Researcher: The target is an endonuclease from Clostridium, with this sequence: MGKQRPKFNSFTKSAHTPEKTVNYETYIKELYVSNRLPMLEGYIKVEIMAFYKIPKSTSNKKRQQMLHNELRPDKKPDLDNIAKVICDSLNSIAYSDDKQIVSLSINKFYSEQPRVILKLNQI

The starting minibinder is: MNILEVGNGPLKMKLKLGENKTRNITIIPLIDYYAVYVFENVDGKKTLERYEIKEKEEVKDMIKELAKGQPKEEKTLKEFEKMKKQVFSSLLQ

Computed backbone of the complex, before any changes:
């Protein structure tokens, strides 16, 4: 029994001249589609958690403060830029138009596992 | 509720194939597979030549095929083996 491959390649590739360089917008689109997440209708709440790497040189005391959210990232990238990239990337993918987003929260934290968690809910 | 965890970002490999001809390969890690984009740039004109959905071993084979005999082959395979869900930081500049 073989694996079935998803059919979403036409989604990020048009019949016109394709995007010359795959960018992070394409990455987010591909990731959303590959998870088979549905397009949302109506009012949408977006929550974003950005987890920043703790530098290796960080003292043990400071590292524990970071892990317990007593110290937060005060460095680039700026949260508004993160939100813009994510919300723009998901236009026509997760929702028809990002003006459907009526609630948006974004927070940055330190973590031993740098990553971004994106939560989308219909209200 | 839709939850998406964004991890490793694209792995990119640029191969020089001749004067004014390059090949750009972008590998995007997905949940269970990889999206692989192969662009060719000829005299400044960039076109998408291949777009494929591959499993990990198939991506390794593809890297070997496309970078055969080039110094970057081994480095790219090593970098591909290290791909994890942690790359959103490269969007954060």
């Amino acid at each position: 029994m073989g694996k079935q491959r998803p059919k979403f390649n036409s989604f990020t590739k048009s019949a016109h001249t394709p995007e010359k360089t795959v960018n992070y917008e394409t990455y987010i689109k591909e990731l959303y589609v590959s998870n088979r997440l549905p397009m949302l209708e109506g009012y949408i709440k977006v929550e974003i958690m950005a987890f920043y790497k703790i530098p290796k040189s960080t003292s043990n005391k400071k590292r524990q403060q970071m892990l317990h959210n007593e110290l937060r990232p005060d460095k680039k990238p700026d949260l508004d830029n993160i939100a813009k990239v994510i919300c723009d990337s998901l236009n026509s993918i997760a929702y028809s138009d990002d003006k459907q987003i009526v609630s948006l929260s974004i927070n940055k934290f330190y973590s031993e596992q740098p990553r971004v968690i994106l939560k989308l809910n219909q209200i | 509720m839709n939850i998406l965890e964004v991890g490793n970002g694209p792995l990119k490999m640029k191969l020089k194939l001749g004067e004014n001809k390059t090949r750009n390969i972008t590998i995007i890690p997905l949940i269970d597979y990889y999206a692989v984009y192969v662009f060719e740039n000829v005299d400044g004109k960039k076109t998408l030549e291949r777009y494929e959905i591959k499993e990990k071993e198939e991506v390794k084979d593809m890297i070997k095929e496309l970078a055969k005999g080039q110094p970057k082959e081994e480095k790219t395979l090593k970098e591909f083996e290290k791909m994890k869900k942690q790359v959103f930081s490269s969007l954060l500049q």

Modeller: Every structure and every effect on binding here comes from computation, not from an experiment.

Researcher: Would you keep the binder's F88S mutant or drop it?

Modeller: Either way; predicted binding doesn't shift, so the starting design remains the running best. Binder Phe88 rests against target Ile86 and Val116, whereas serine only grazes target Asn35. Those ring contacts appear dispensable.

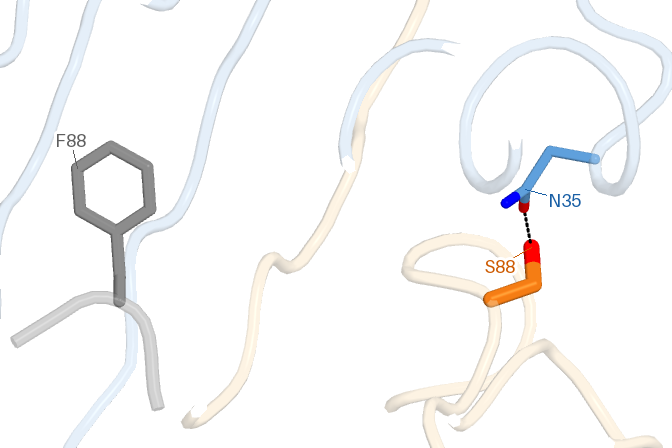
F88S near target Asn35, with the old binder laid onto the new pose, the old side chain gray, the new one orange and target residues blue. The close-ups each come from a single predicted structure, whose polar contacts are dashed; some don't hold up in repeat predictions, and the text doesn't count them.

Researcher: Assume L48Y is introduced. Is binding predicted to drop?

Modeller: Yes, it's predicted to drop, so leucine stays. Binder Leu48, in the fifth strand, has no steady target contact. The tyrosine mutant cannot be placed reliably on the target, so contacts don't explain the loss.

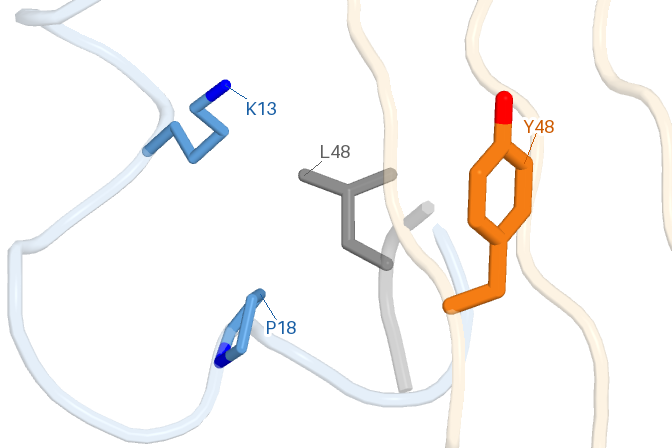
L48Y laid onto the earlier design's pose, near target Lys13 and Pro18.

Researcher: Suppose L92S is introduced. What happens to binding?

Modeller: Probably little at all, and the change isn't kept. Binder Leu92, in the tail, lies against target Pro77, while serine finds no lasting partner. That hydrophobic contact seems to contribute little.

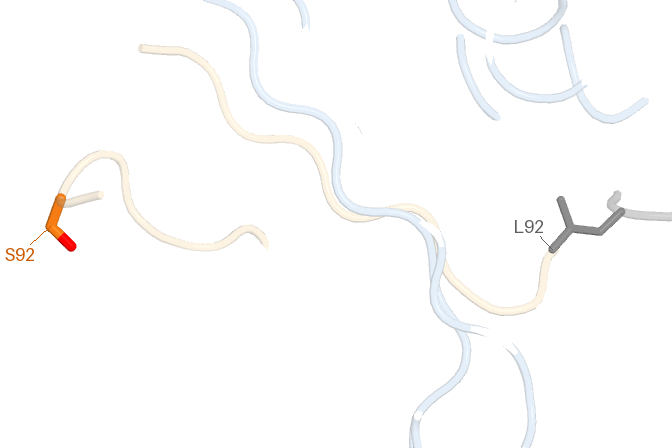
L92S with the old binder laid onto the new pose and no target residue close enough to draw.

Researcher: Does M1S improve binding, or is it a liability?

Modeller: Neither; it's predicted to be neutral, and methionine stays. The binder's first residue trades contact with target Asn121 for target Lys119, suggesting that this chain end has some freedom.

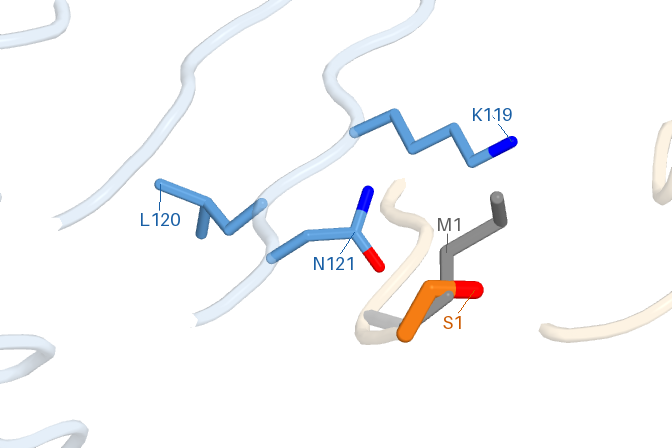
M1S beside target Lys119, Leu120 and Asn121.

Researcher: Can you tell me whether E52T improves affinity?

Modeller: Yes, predicted affinity improves greatly, and this becomes the running best. Binder Glu52, in the fifth strand, has no stable contact, but Thr52 makes a backbone-to-backbone hydrogen bond with target Thr12. Threonine favors extended strands, so it may set up the backbone for pairing. The pose also shifts, bringing binder Val6 against target Tyr24 and binder Tyr37 against target Thr26, so the gain may not be purely local.

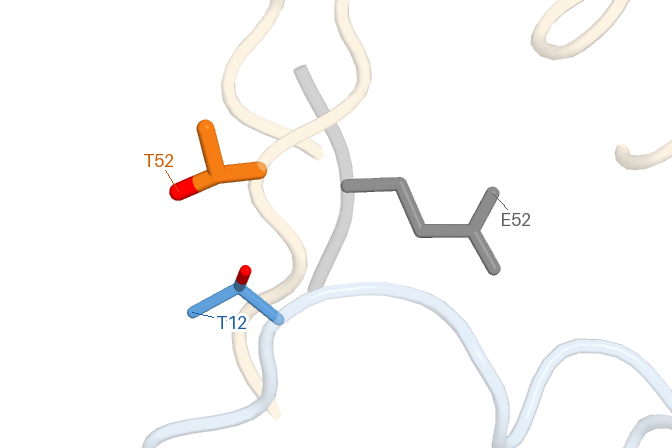
E52T beside target Thr12.

Researcher: Would you keep P10M or drop it?

Modeller: Either way; computed binding is about the same, and proline stays. Both side chains in this binder loop lean on target Tyr27, and the longer methionine brings no evident advantage.

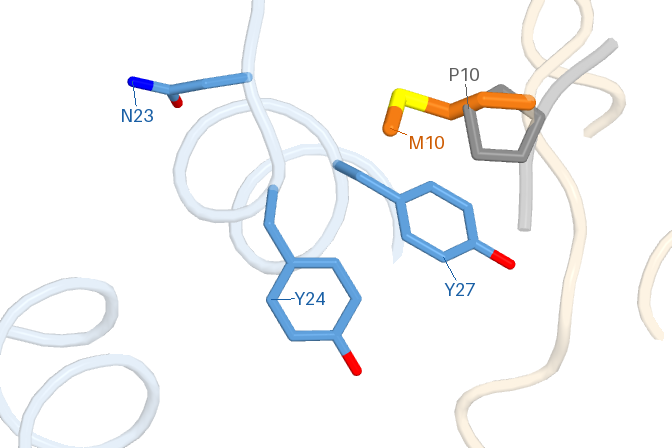
P10M near target Asn23, Tyr24 and Tyr27.

Researcher: Assume F88L is introduced. Is binding predicted to drop?

Modeller: No, it's predicted to rise, and F88L joins the running best. In the current pose, binder Phe88 touches target Leu31, Asn35 and Leu37; leucine merely brushes Asn35. Elsewhere, the backbones of binder Gly7 and Ile31 gain hydrogen bonds to target Tyr27 and Ser34, respectively. Removing the ring may let the binder settle better, although serine brought no gain in the earlier pose.

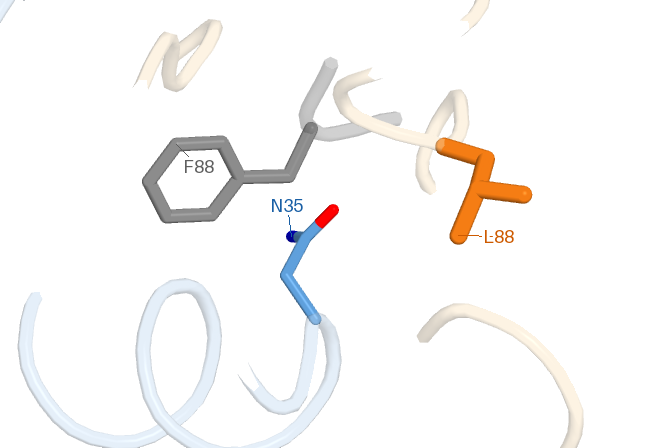
F88L near target Asn35, with the old binder laid onto the new pose.

Researcher: Suppose Y37H+E49N+Y51A+M62Y is introduced. What happens to binding?

Modeller: It's expected to weaken sharply, so the mutant is dropped. Binder Tyr37 lies on target Val22 and Thr26 and hydrogen-bonds to target Glu30. Binder Tyr51 and Met62 meet target Phe8, while binder Glu49 skims target Phe11. The mutant has no dependable pose. Losing those tyrosine contacts could matter, but no single change can be blamed.

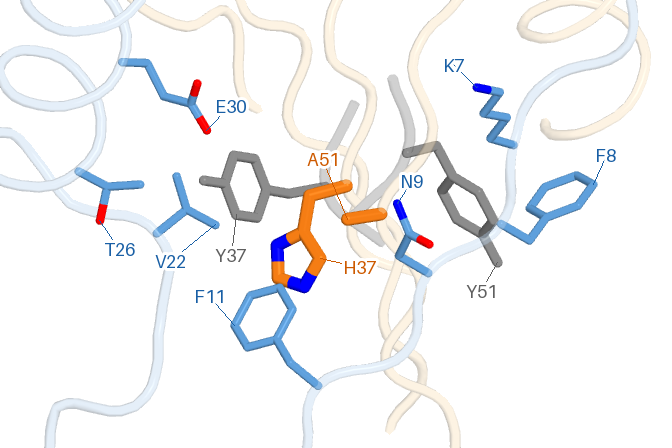
Y37H and Y51A laid onto the earlier design's pose, with target residues including Phe8, Val22, Thr26 and Glu30.

Researcher: Does N2E+L4V+E5L+V6E improve binding, or is it a liability?

Modeller: It's a severe predicted liability and isn't kept. In the binder's first strand, Asn2, Leu4 and Val6 pair through their backbones with target Leu120, Leu118 and Val116. In the mutant, the strand slips by a residue. Binder Leu5 takes over Leu4's place against target Leu31, Tyr32 and Leu118, and binder Glu6 forms a salt bridge with target Arg115. Positions 2 and 6 lose their pairing. Side chains alternate sides along a strand, so moving the hydrophobic pattern plausibly drives the slip.

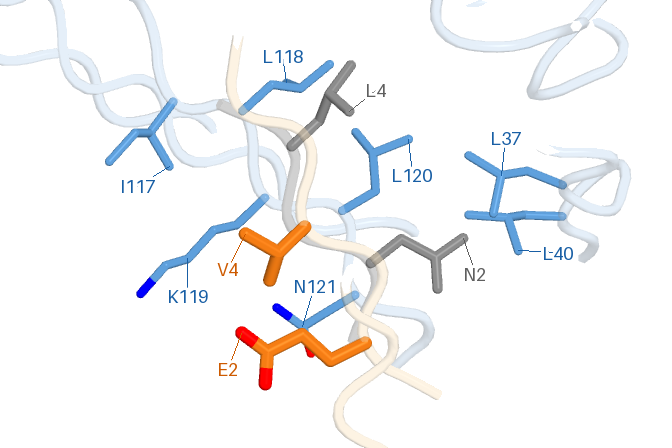
N2E and L4V near target Leu37, Leu40 and Ile117 through Asn121.

Researcher: Can you tell me whether I3R+L30M+I31Y+F39W improves affinity?

Modeller: No, predicted affinity falls steeply, and the running best stands. Binder Leu30 and Ile31 form a loop against target helix residues Glu30, Leu31, Ser34 and Asn35. Binder Ile3 meets target Lys119, and binder Phe39 just reaches target Lys20. Larger side chains might crowd the interface, but the mutant's placement is too uncertain to tell.

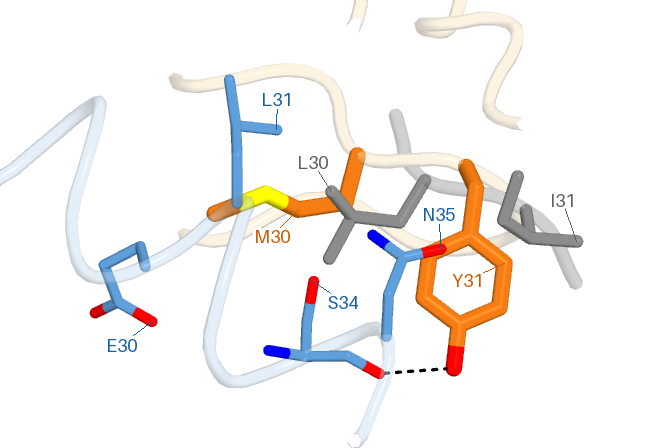
L30M and I31Y beside target Glu30, Leu31, Ser34 and Asn35.

Researcher: Would you keep M62I or drop it?

Modeller: Drop it; modelled binding suffers. Both residues reach target Phe8 from the binder's first helix, but binder Ile31 loses its hold on target Ser34. Isoleucine branches near the backbone and may fit this helix less comfortably, though the local contact doesn't explain the result.

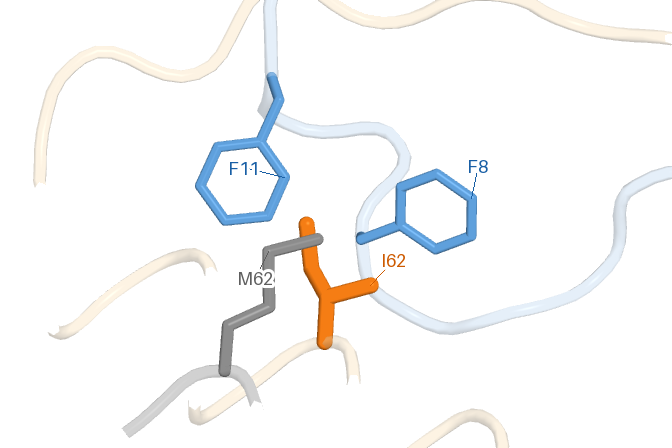
M62I near target Phe8 and Phe11.

Researcher: Assume I28F is introduced. Is binding predicted to drop?

Modeller: Yes, it's predicted to drop, so isoleucine stays. Binder Ile28, in the third strand, sits against target Tyr27 and Glu30. Phenylalanine also reaches target Val22 and Thr26, but the backbone hydrogen bonds from binder Gly7 and Gly9 to target Tyr27 give way to one from binder Asn8. The added bulk may disturb more than it contributes.

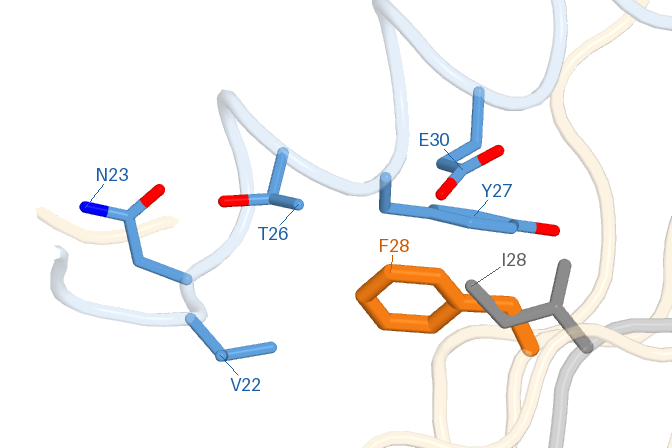
I28F among target Val22, Asn23, Thr26, Tyr27 and Glu30.

Researcher: Suppose Y33N is introduced. What happens to binding?

Modeller: It's expected to weaken, and the change is dropped. Binder Tyr33 rests on target Ser34, while the shorter asparagine makes no consistent contact. Binder Val6 also parts from target Tyr24, so the ring may help position the binder beyond its own loop.

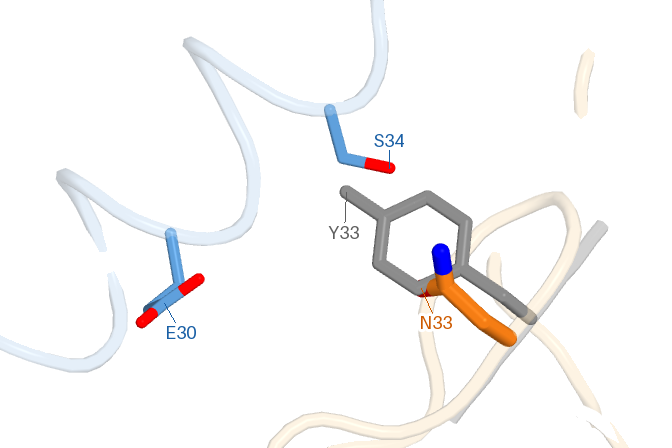
Y33N near target Glu30 and Ser34.

Researcher: Does N2K+E5D+V6I+L88P improve binding, or is it a liability?

Modeller: It improves predicted binding, and all four changes enter the running best. Like valine, binder Ile6 touches target Tyr27 and Leu31; it leaves target Tyr24 but adds packing against target Ile86, Val116 and Leu118. Binder Lys2 keeps the backbone pairing with target Leu120 while losing asparagine's hydrogen bonds to target Tyr32 and Pro38. Binder Asp5 retains target Ile117 but not Arg115, and binder Pro88 still only grazes target Asn35. Fuller hydrophobic packing at position 6 is a plausible cause, but no mutant isolates it.

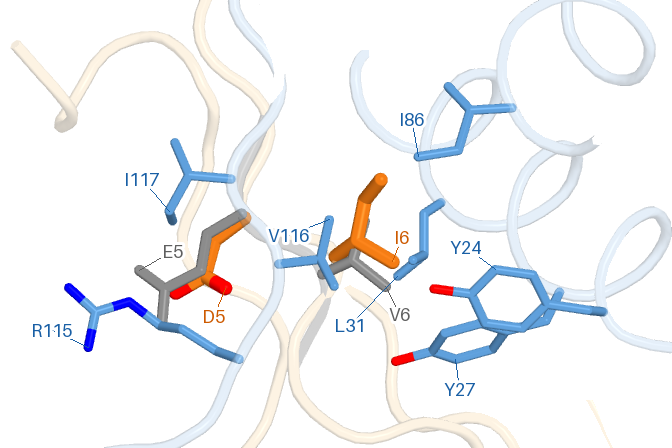
V6I and E5D with target residues including Tyr27, Leu31, Ile86, Val116 and Ile117.

Researcher: Can you tell me whether L4V+L48V+R50Q+L66E improves affinity?

Modeller: No, computed affinity drops greatly, so none is kept. Binder Val4 still pairs with target Leu118 but lacks leucine's reach to target Leu31 and Tyr32. Binder position 48 moves from target Val22 to Pro18, and R50Q removes a salt bridge to target Glu30. Binder Glu66 turns a packing contact with target Arg5 into a salt bridge, which evidently doesn't rescue the combination.

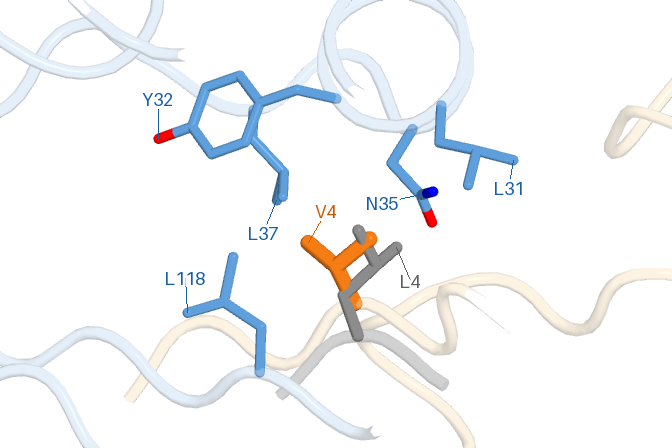
L4V among target Leu31, Tyr32, Asn35, Leu37 and Leu118.

Researcher: Would you keep I28L+I31V+T47S+S89L or drop it?

Modeller: Drop it; predicted binding suffers badly. Binder positions 28 and 31 keep their partners on the target helix, and position 47 still has none. Binder Leu89 lacks serine's backbone hydrogen bond to target Asn35, and binder Gly7 stops pairing with target Val116. These modest differences don't fully explain so large a loss.

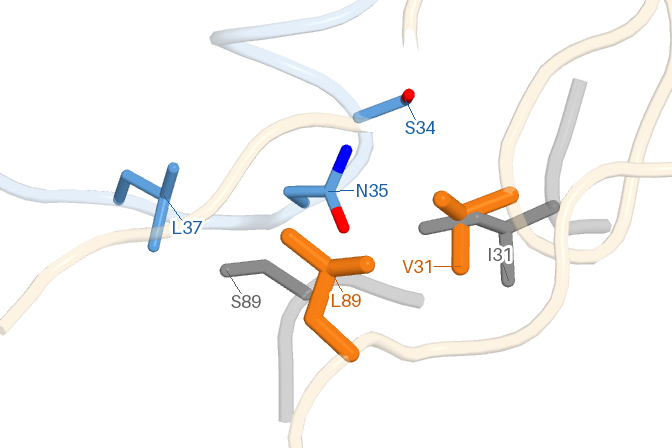
I31V and S89L near target Ser34, Asn35 and Leu37.

Researcher: Assume D5I+N8M+I28L+L30Y is introduced. Is binding predicted to drop?

Modeller: Yes, it's predicted to drop a long way, and the running best stands. Binder Tyr30 gains a hydrogen bond to target Glu30 but gives up leucine's contact with target Ser34. Binder Leu28 loses target Glu30, binder position 5 switches from target Ile117 to Arg115, and position 8 stays peripheral. The pose shifts, and binder Ile6 leaves target Ile86. The larger ring may displace the binder, though the other changes could contribute.

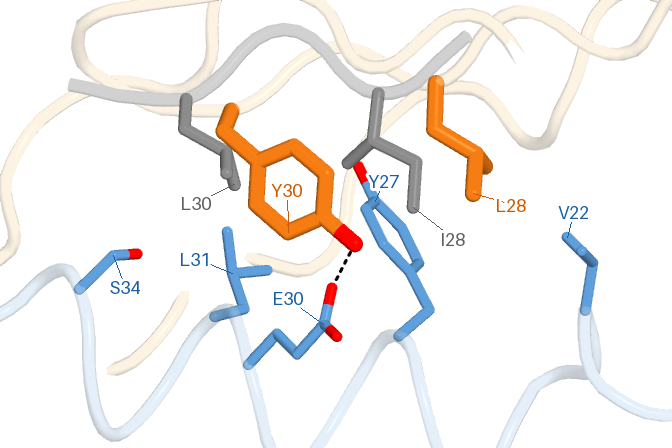
L30Y and I28L near target Val22, Tyr27, Glu30, Leu31 and Ser34.

Researcher: Suppose L4N+G9I+E40V+E49W is introduced. What happens to binding?

Modeller: It's expected to weaken severely, so the mutant is dropped. Binder Asn4 abandons leucine's site at target Leu31, Tyr32 and Leu118, the pose moves, and binder Lys2 unpairs from target Leu120. Binder Ile9 presses on target Tyr27, while positions 40 and 49 make little or no contact before or after. A polar side chain at a hydrophobic anchor is a likely culprit, though it isn't tested alone.

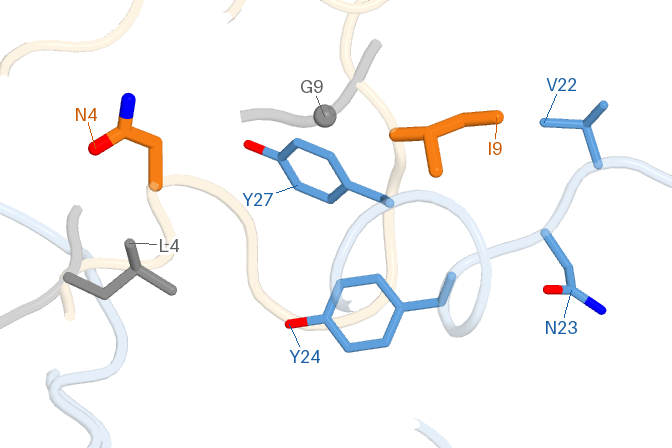
L4N and G9I near target Val22, Asn23, Tyr24 and Tyr27, with the old binder laid onto the new pose.

Researcher: Which design is best overall?

Modeller: The one carrying N2K+E5D+V6I+E52T+F88P relative to the start. Its predicted binding is far better, and its interface is modelled with confidence. Its sequence is: MKILDIGNGPLKMKLKLGENKTRNITIIPLIDYYAVYVFENVDGKKTLERYTIKEKEEVKDMIKELAKGQPKEEKTLKEFEKMKKQVPSSLLQ

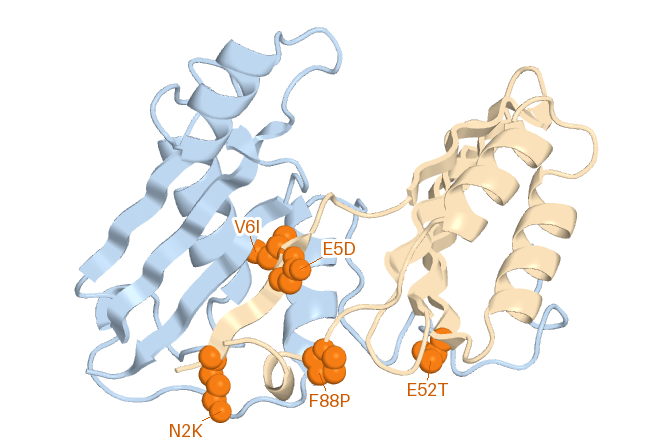
The whole final complex, with the target pale blue, the binder pale orange and side chains that differ from the start as orange spheres.

Researcher: What does this target want from a binder?

Modeller: The predictions favor a binder strand paired with target Val116, Leu118 and Leu120, with hydrophobic side chains at alternating positions. Binder Leu4 reaches target Leu31 and Tyr32, and binder Ile6 sits among target Tyr27, Leu31 and Ile86. They also favor threonine at binder position 52, the single change with the largest gain, perhaps because it supports a strand.

Around the target helix, the favored design keeps aliphatic binder Ile28, Leu30 and Ile31, with binder Tyr37 and Arg50 offering a hydrogen bond and a positive charge to target Glu30. Much of that evidence comes from grouped changes. Single changes support keeping binder Ile28, Tyr33, Leu48 and Met62, while positions 1, 10 and 92 tolerate the replacements tried, and position 88 needs no ring.

The predictions argue against shifting the first strand's hydrophobic pattern or putting aromatic bulk at binder positions 28 and 48. Every combination that shortens binder Leu4 or makes it polar also fares poorly, and an added contact or salt bridge offers no assurance of a gain when established contacts are lost.